# Recognizing a lysine-rich helical surface on ribosomal protein bL12

How does a binder cover a few exposed hydrophobic side chains when they lie among charged and polar groups that are well solvated by water? The C-terminal domain of this vertebrate large ribosomal subunit protein bL12 poses that problem, with valines and a leucine set amid lysines, acids and amides.

Target sequence: MLNIPDMGMLQMAGASTRPAEGAAEADDEDVPLKLEKTHFTVRLTEIKGSDKVKLIKEVKACIPGINLVQAKKLVESLPQEIKANVVKEEAETLKASLEAAGGGVVVD

Starting minibinder, 93 residues: SHPAKRAIRRDARELEREARKKNPDKRKQIRIHRRIIMNAVRYVREGGSARARQLARNLRGMIPLILEVPGRPDDFRDVMLDAIQVSRQVAND

In silico complex, binder last:
């Protein structure tokens, strides 16, 4: 039989005597630098309401320069990006207005 | 200017006048819209730009919206006002 030293297994047994605790309640307390996301993309992902015309009108209102047919095409080919690179406040405003019009919205 | 563009301008004015009435005639508006589409297609065939071609497709695509909003006068009016804007963009190509 191979007389394999327990170096590898010893490391599992000894060093990992508490490997479950090595998951360490990872409080993430020591994340010293955190880059906050400053710009967001608003995506319309689904139609939740029964009033598709209401959602189409709101999409047109959210995107400068499009007409109602362009907005209809967006609503009929979900998921679609509505606006990219907007600040958090604008992203939440767009999300709220699209959700009020019956849209499912993701901000990322 | 191209005769089809002039016809579109005339029809856009007529369509807007009807759409803004207190008691607009929906069938008349649909007839005018169809006439605008016919002239937009003619203009596109006779040398309209790629932009005009896309706008003409948009005008045709408004027919389903027009048919889906019966019984909601404000929504029908909004669709027609948008169609007028697109029509003027074709005429200004």
């Amino acid at each position: 039989m191979l007389n394999i030293p327990d170096m590898g297994m010893l490391q599992m047994a000894g060093a990992s005597t508490r490997p479950a605790e090595g998951a360490a309640e990872a409080d993430d307390e020591d994340v010293p630098l955190k880059l906050e996301k400053t710009h967001f993309t608003v995506r319309l992902t689904e139609i939740k309401g029964s009033d598709k015309v209401k959602l189409i009108k709101e999409v047109k209102a959210c995107i400068p320069g499009i007409n109602l047919v362009q907005a209809k095409k967006l609503v009929e080919s979900l998921p679609q990006e509505i606006k990219a690179n907007v600040v958090k406040e604008e992203a939440e405003t767009l999300k709220a207005s699209l959700e009020a019009a019956g849209g499912g919205v993701v901000v990322d | 200017s191209h005769p089809a563009k002039r016809a579109i301008r005339r029809d856009a004015r007529e369509l807007e006048r009807e759409a803004r009435k207190k008691n607009p005639d929906k069938r008349k508006q649909i007839r005018i819209h169809r006439r605008i589409i016919m002239n937009a297609v003619r203009y596109v065939r006779e040398g309209g730009s790629a932009r005009a071609r896309q706008l003409a497709r948009n005008l045709r695509g408004m027919i389903p919206l027009i048919l889906e909003v019966p019984g909601r006068p404000d929504d029908f009016r909004d669709v027609m006002l948008d169609a007028i804007q697109v029509s003027r963009q074709v005429a200004n190509d």

The target site comprises helical residues K52, V53, K57, K60, L68, V69, Q70, K72, K73 and E76, with D51 and N67 in loops. The binder meets it with helices 3 and 4 and their connecting loop. All structures here, and every gain, loss or tie, are computed rather than measured. Each trial modifies the working design, meaning the best design so far, and is compared with it.

## The connecting loop and helix 3

In trial 1, the binder with R72K should bind the target less avidly than the working design. Binder R72 reaches from the loop to form a salt bridge with target D51. Lysine keeps the charge, yet the variant has no reliable bound position, suggesting that arginine's reach or its broad guanidinium group matters. Arginine stays.

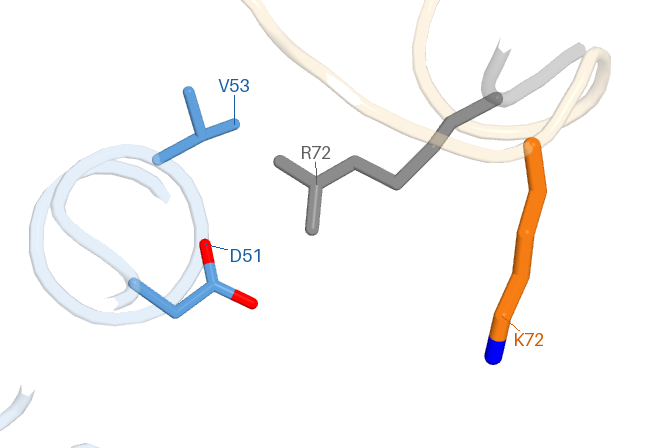
R72K is overlaid on the earlier pose near target D51 and V53, with the old side chain gray, the new one orange and target residues blue. In every panel, a dashed line is a polar contact in that particular model; the text goes by what most predictions agree on, which may be fewer bonds.

Trial 2 modifies the binder through Q54D, and predicted affinity falls. Binder Q54, on helix 3, has no persistent target contact, and with aspartate the placement of the binder becomes uncertain. The contacts do not explain the loss, and the change is dropped.

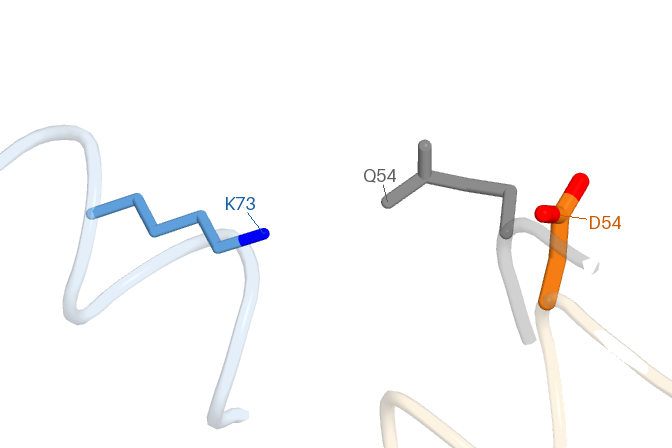
Q54D is shown with target K73.

With L65I in trial 3, affinity is expected to decrease. Binder L65, on helix 3, rests against target L68 and K72, whereas the isoleucine variant cannot be placed reliably. Isoleucine has the same volume but branches nearer the backbone, which may spoil the fit. Leucine is retained.

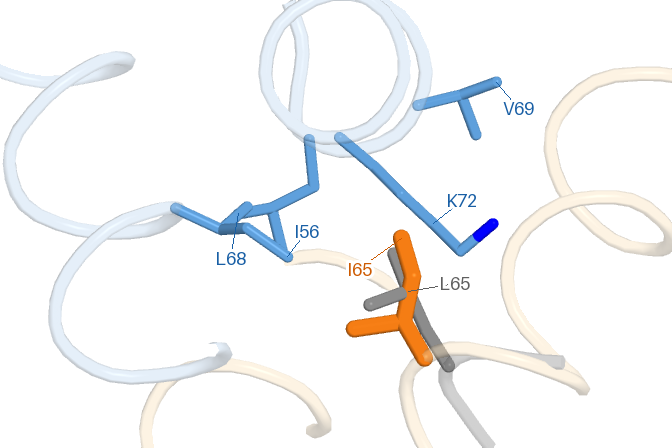
L65I is shown among target I56, L68, V69 and K72.

Once I37V+M62F+I84V is introduced in trial 4, the design becomes a tighter binder in the prediction. On helix 3, F62 lies against target V69 as methionine did, offering a broader, more rigid surface. Binder positions 37 in helix 2 and 84 in helix 4 have no lasting target contact before or after.

Elsewhere, binder N58 gains a hydrogen bond to target N67, and binder E68 gains a salt bridge to target K72 while approaching the like-charged E76. No single change can take the credit, and all three are carried forward.

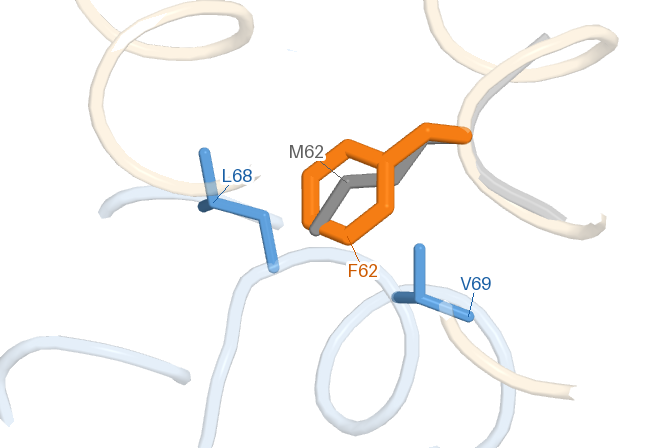
M62F is shown beside target L68 and V69.

## Around target L68, N67 and D51

Trial 5 puts L65V on the binder: predicted binding is far down against the working design. Leucine's contacts with target L68 and K72 give way to an ill-defined complex. Valine shares isoleucine's early branching and is smaller, so it plausibly falls short of this surface. The change is discarded.

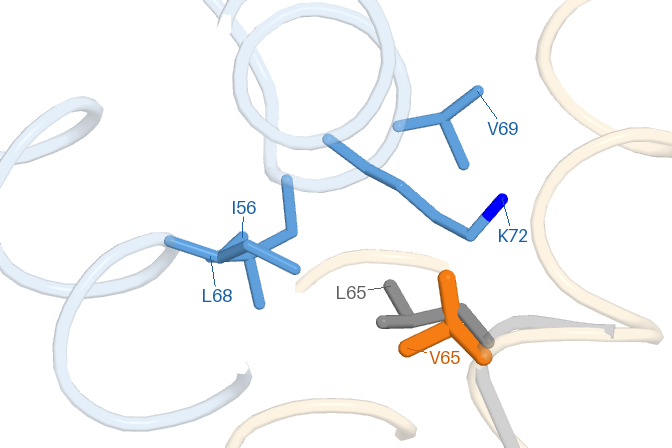
L65V is overlaid on the earlier pose with target I56, L68, V69 and K72.

The binder with R72H, in trial 6, should bind far less avidly than the working design. Histidine is shorter than arginine and mostly uncharged at neutral pH, probably making it a poor partner for target D51. No dependable binding arrangement emerges, and R72 remains.

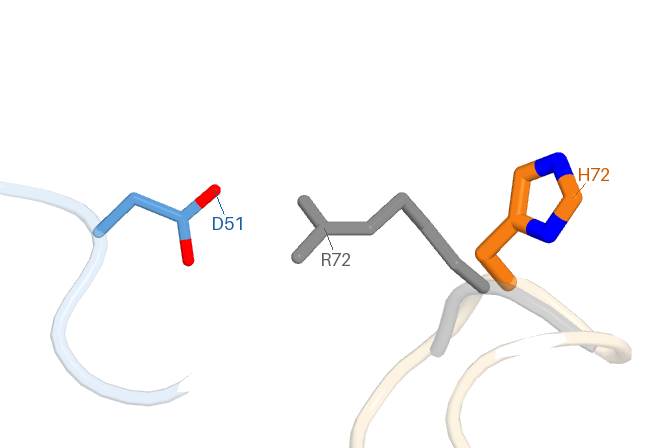
R72H is superimposed on the earlier pose beside target D51.

Trial 7 alters the binder through D82A, and computed affinity falls steeply. Binder D82, on helix 4, sits against target N67 and L68 and hydrogen bonds to the L68 backbone. Alanine's methyl group cannot accept that bond, which may be why the variant has no well-defined pose. Aspartate is kept.

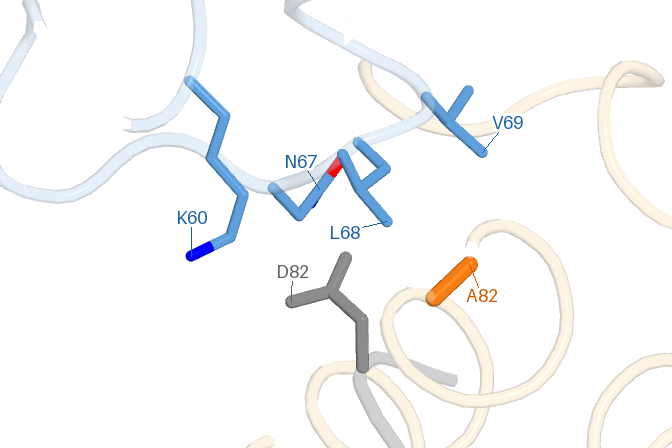
D82A is overlaid on the earlier pose with target K60, N67, L68 and V69.

With N58L in trial 8, modelled affinity decreases. Leucine removes the helix 3 amide that hydrogen bonds to target N67, and the bound geometry becomes uncertain. This polar corner of the target seems to prefer a side chain capable of hydrogen bonding. Leucine is not adopted.

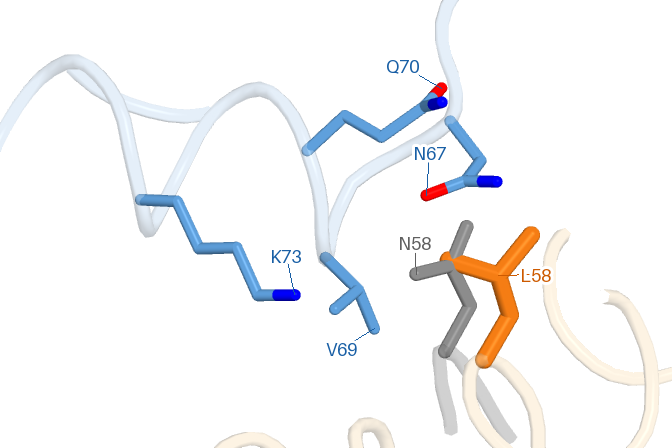
N58L is shown with target N67, V69, Q70 and K73.

Once G61S+E68K+V86T is introduced in trial 9, the design is predicted to become a weaker binder. On helix 3, binder G61 only grazes target V69, while E68 pairs with target K72 near E76. On helix 4, binder V86 leans on target N67.

The variant cannot be positioned with confidence. Added bulk at 61, reversed charge at 68 or greater polarity at 86 could each contribute, but the trial does not separate them. None is kept.

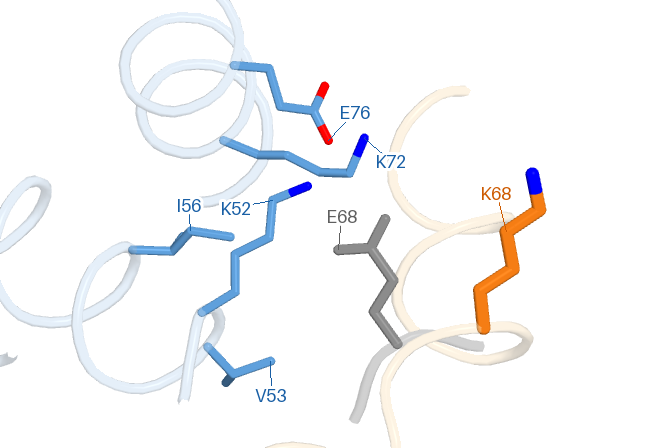
E68K is overlaid on the earlier pose with target K52, V53, I56, K72 and E76.

Trial 10 places D82Q on the binder: computed binding drops far below that of the working design. Aspartate's hydrogen bond to the target L68 backbone gives way to an unresolved interface, although glutamine can also accept such bonds. Together with the alanine result, this suggests a need for aspartate's short reach, its charge or both. D82 stays.

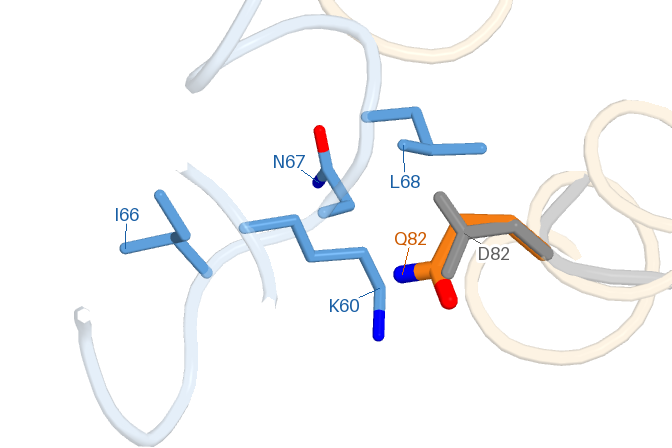
D82Q is superimposed on the earlier pose near target K60, I66, N67 and L68.

In trial 11, the binder with L65A should bind much less avidly than the working design. Alanine removes most of the hydrocarbon that meets target L68 and K72, and no reliable complex results. Leucine is kept, and the three replacements together imply that both volume and shape count here.

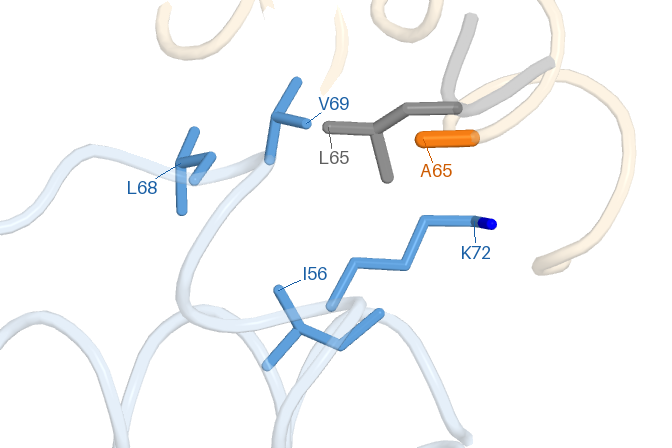
L65A is overlaid on the earlier pose among target I56, L68, V69 and K72.

Trial 12 modifies the binder through V79W, and predicted affinity falls sharply. Binder V79, on helix 4, nestles against target L68, while the tryptophan variant has no clear bound position. The large indole probably overfills a space suited to a compact side chain, so valine remains.

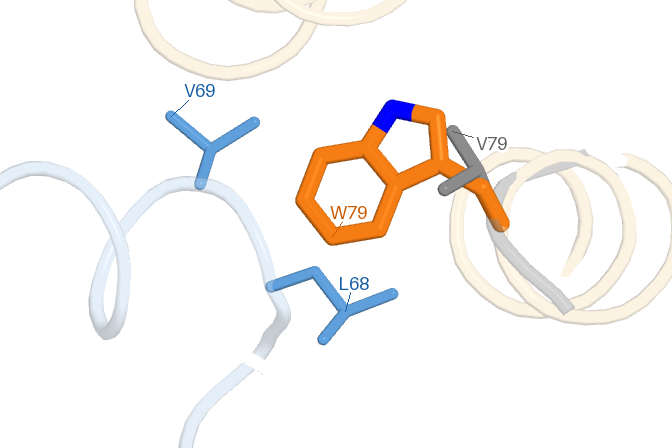
V79W is overlaid on the earlier pose beside target L68 and V69.

With R72A in trial 13, affinity is expected to decrease greatly. Alanine cannot form the salt bridge to target D51, and the binder's placement is again doubtful. Lysine cost less than histidine or alanine, albeit in an earlier design, consistent with charge supplying part of arginine's contribution. R72 is retained.

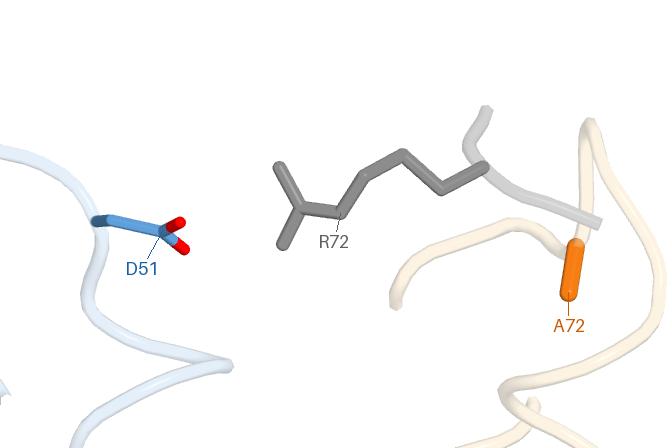
R72A is superimposed on the earlier pose with target D51.

## The flanks at target Q70 and V53

Once N58D is introduced in trial 14, the design is predicted to become a much tighter binder. Binder D58 keeps the hydrogen bond to target N67 and adds a hydrogen bond to Q70, packing against V69 and a salt bridge with K73. Binder D82 also comes to rest against target K60. A carboxylate of nearly asparagine's size appears well matched to this cluster of amide donors and lysine. The variant becomes the working design.

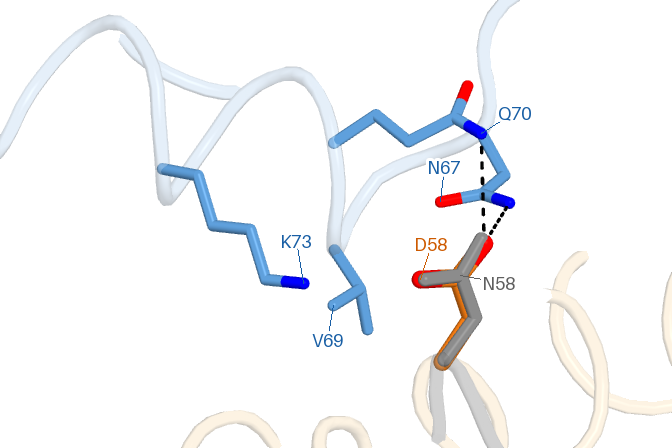
N58D is shown with target N67, V69, Q70 and K73.

Trial 15 puts D75L on the binder: modelled binding is down relative to the working design. Binder D75, on helix 4, lies against target V53 and forms a salt bridge with K57, whereas leucine merely brushes both. Binder V69 gains contact with target V53, but apparently this does not repay the lost ion pair and packing. Aspartate stays.

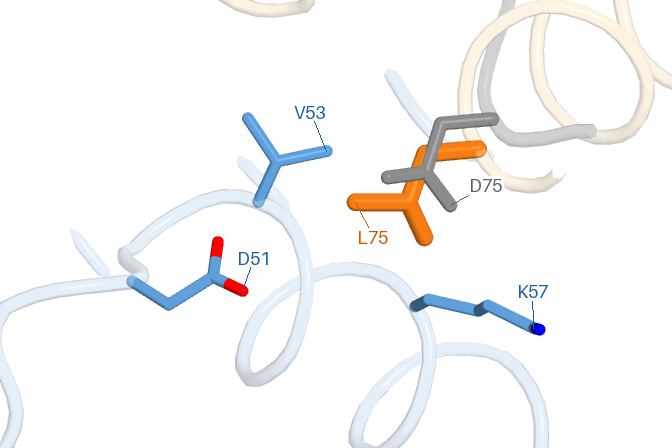
D75L is shown near target D51, V53 and K57.

The binder with P70L, in trial 16, should bind more avidly than the working design. Binder P70, in the loop, touches target V53, but leucine has no persistent target contact. Instead, binder V69 and R72 settle against V53, while binder D82 loses its packing against target K60. The benefit seems indirect, perhaps because removing proline's backbone constraint lets the loop adjust. The change is carried forward.

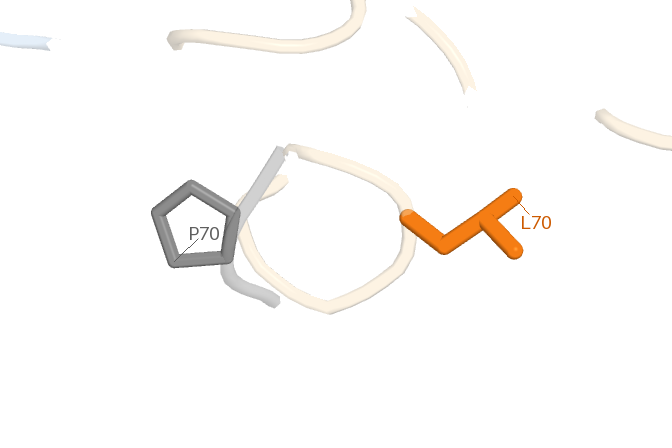
P70L is shown with the old binder laid onto the new pose and no target residue close enough to draw.

Trial 17 alters the binder through D58Y, and predicted affinity holds roughly steady. Tyrosine gives up the salt bridge to target K73, the hydrogen bond to N67 and the contact with V69, but lies against N67 and Q70 and still hydrogen bonds to Q70. A negative charge thus appears dispensable if other contacts compensate. The bond to target Q70, shared by aspartate and tyrosine but not seen with asparagine or leucine, may be the useful common feature. The working design keeps D58.

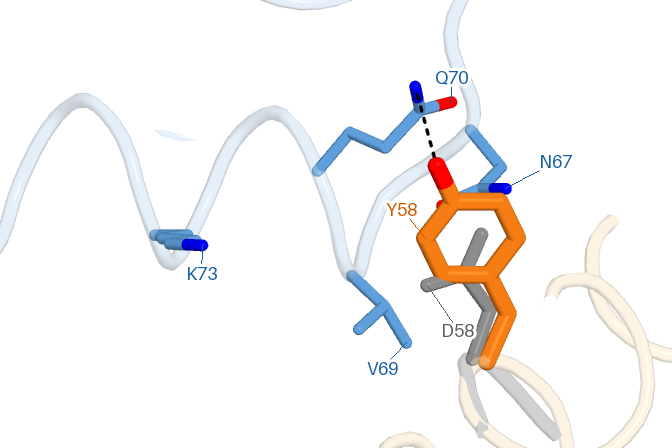
D58Y is shown among target N67, V69, Q70 and K73.

With V69F on the binder in trial 18, affinity is expected to decrease. Both side chains at this helix 3 position contact target V53. The variant also brings binder F62 against target N67 and binder L65 against target V69, so the contacts alone do not explain the decline. The larger ring may shift the helix unfavorably, and valine is retained.

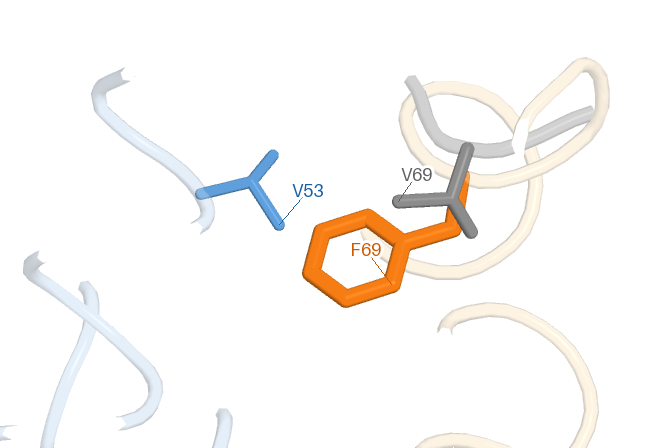
Binder V69F is shown beside target V53.

Once E68D is introduced in trial 19, the design is computed to be neither appreciably tighter nor weaker. In the working design, binder E68 no longer shows its salt bridge to target K72, but remains near the like-charged E76. The shorter aspartate makes no lasting target contact, and the tie suggests that any repulsion relieved is minor. E68 stays.

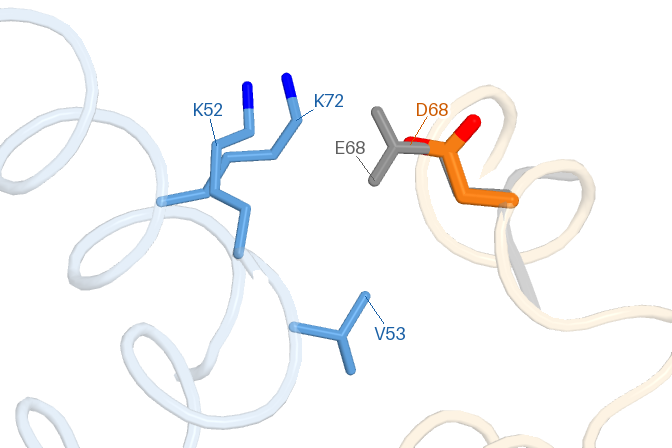
E68D is shown with target K52, V53 and K72.

## The interface as a whole

The best design overall carries I37V+N58D+M62F+P70L+I84V and is predicted to bind far better than the starting design.

Final sequence: SHPAKRAIRRDARELEREARKKNPDKRKQIRIHRRIVMNAVRYVREGGSARARQLARDLRGFIPLILEVLGRPDDFRDVMLDAVQVSRQVAND

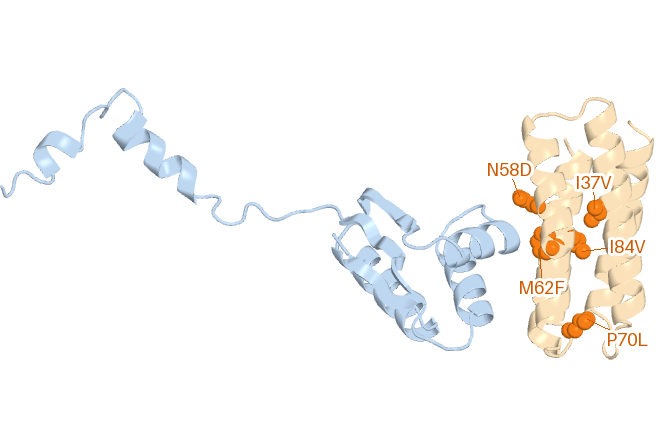
The final complex shows the target in pale blue and the binder in pale orange, with side chains that differ from the start as orange spheres.

The predictions favor a closely fitted hydrophobic center, with leucine at binder position 65 and a compact valine at 79 against target L68. Around it, binder F62 covers target V69, binder V69 meets target V53, and binder V86 meets target N67, although the separate contributions of F62 and V86 are untested.

They also favor specific polar partners: binder arginine 72 for target D51, aspartate 75 for target K57, and aspartate 82 for the target L68 backbone and, in the final model, a salt bridge with K60. Binder D78 also pairs with target K57 but is never varied. Binder position 58 does best with a side chain that hydrogen bonds to target Q70, whether aspartate or tyrosine, and leucine is preferred to proline at loop position 70.

On the binder, the predictions argue against shrinking or rebranching L65, placing large aromatics at 69 or 79, substituting leucine at 58 or 75, introducing aspartate at 54, and replacing R72 or D82, even with another charged or polar residue.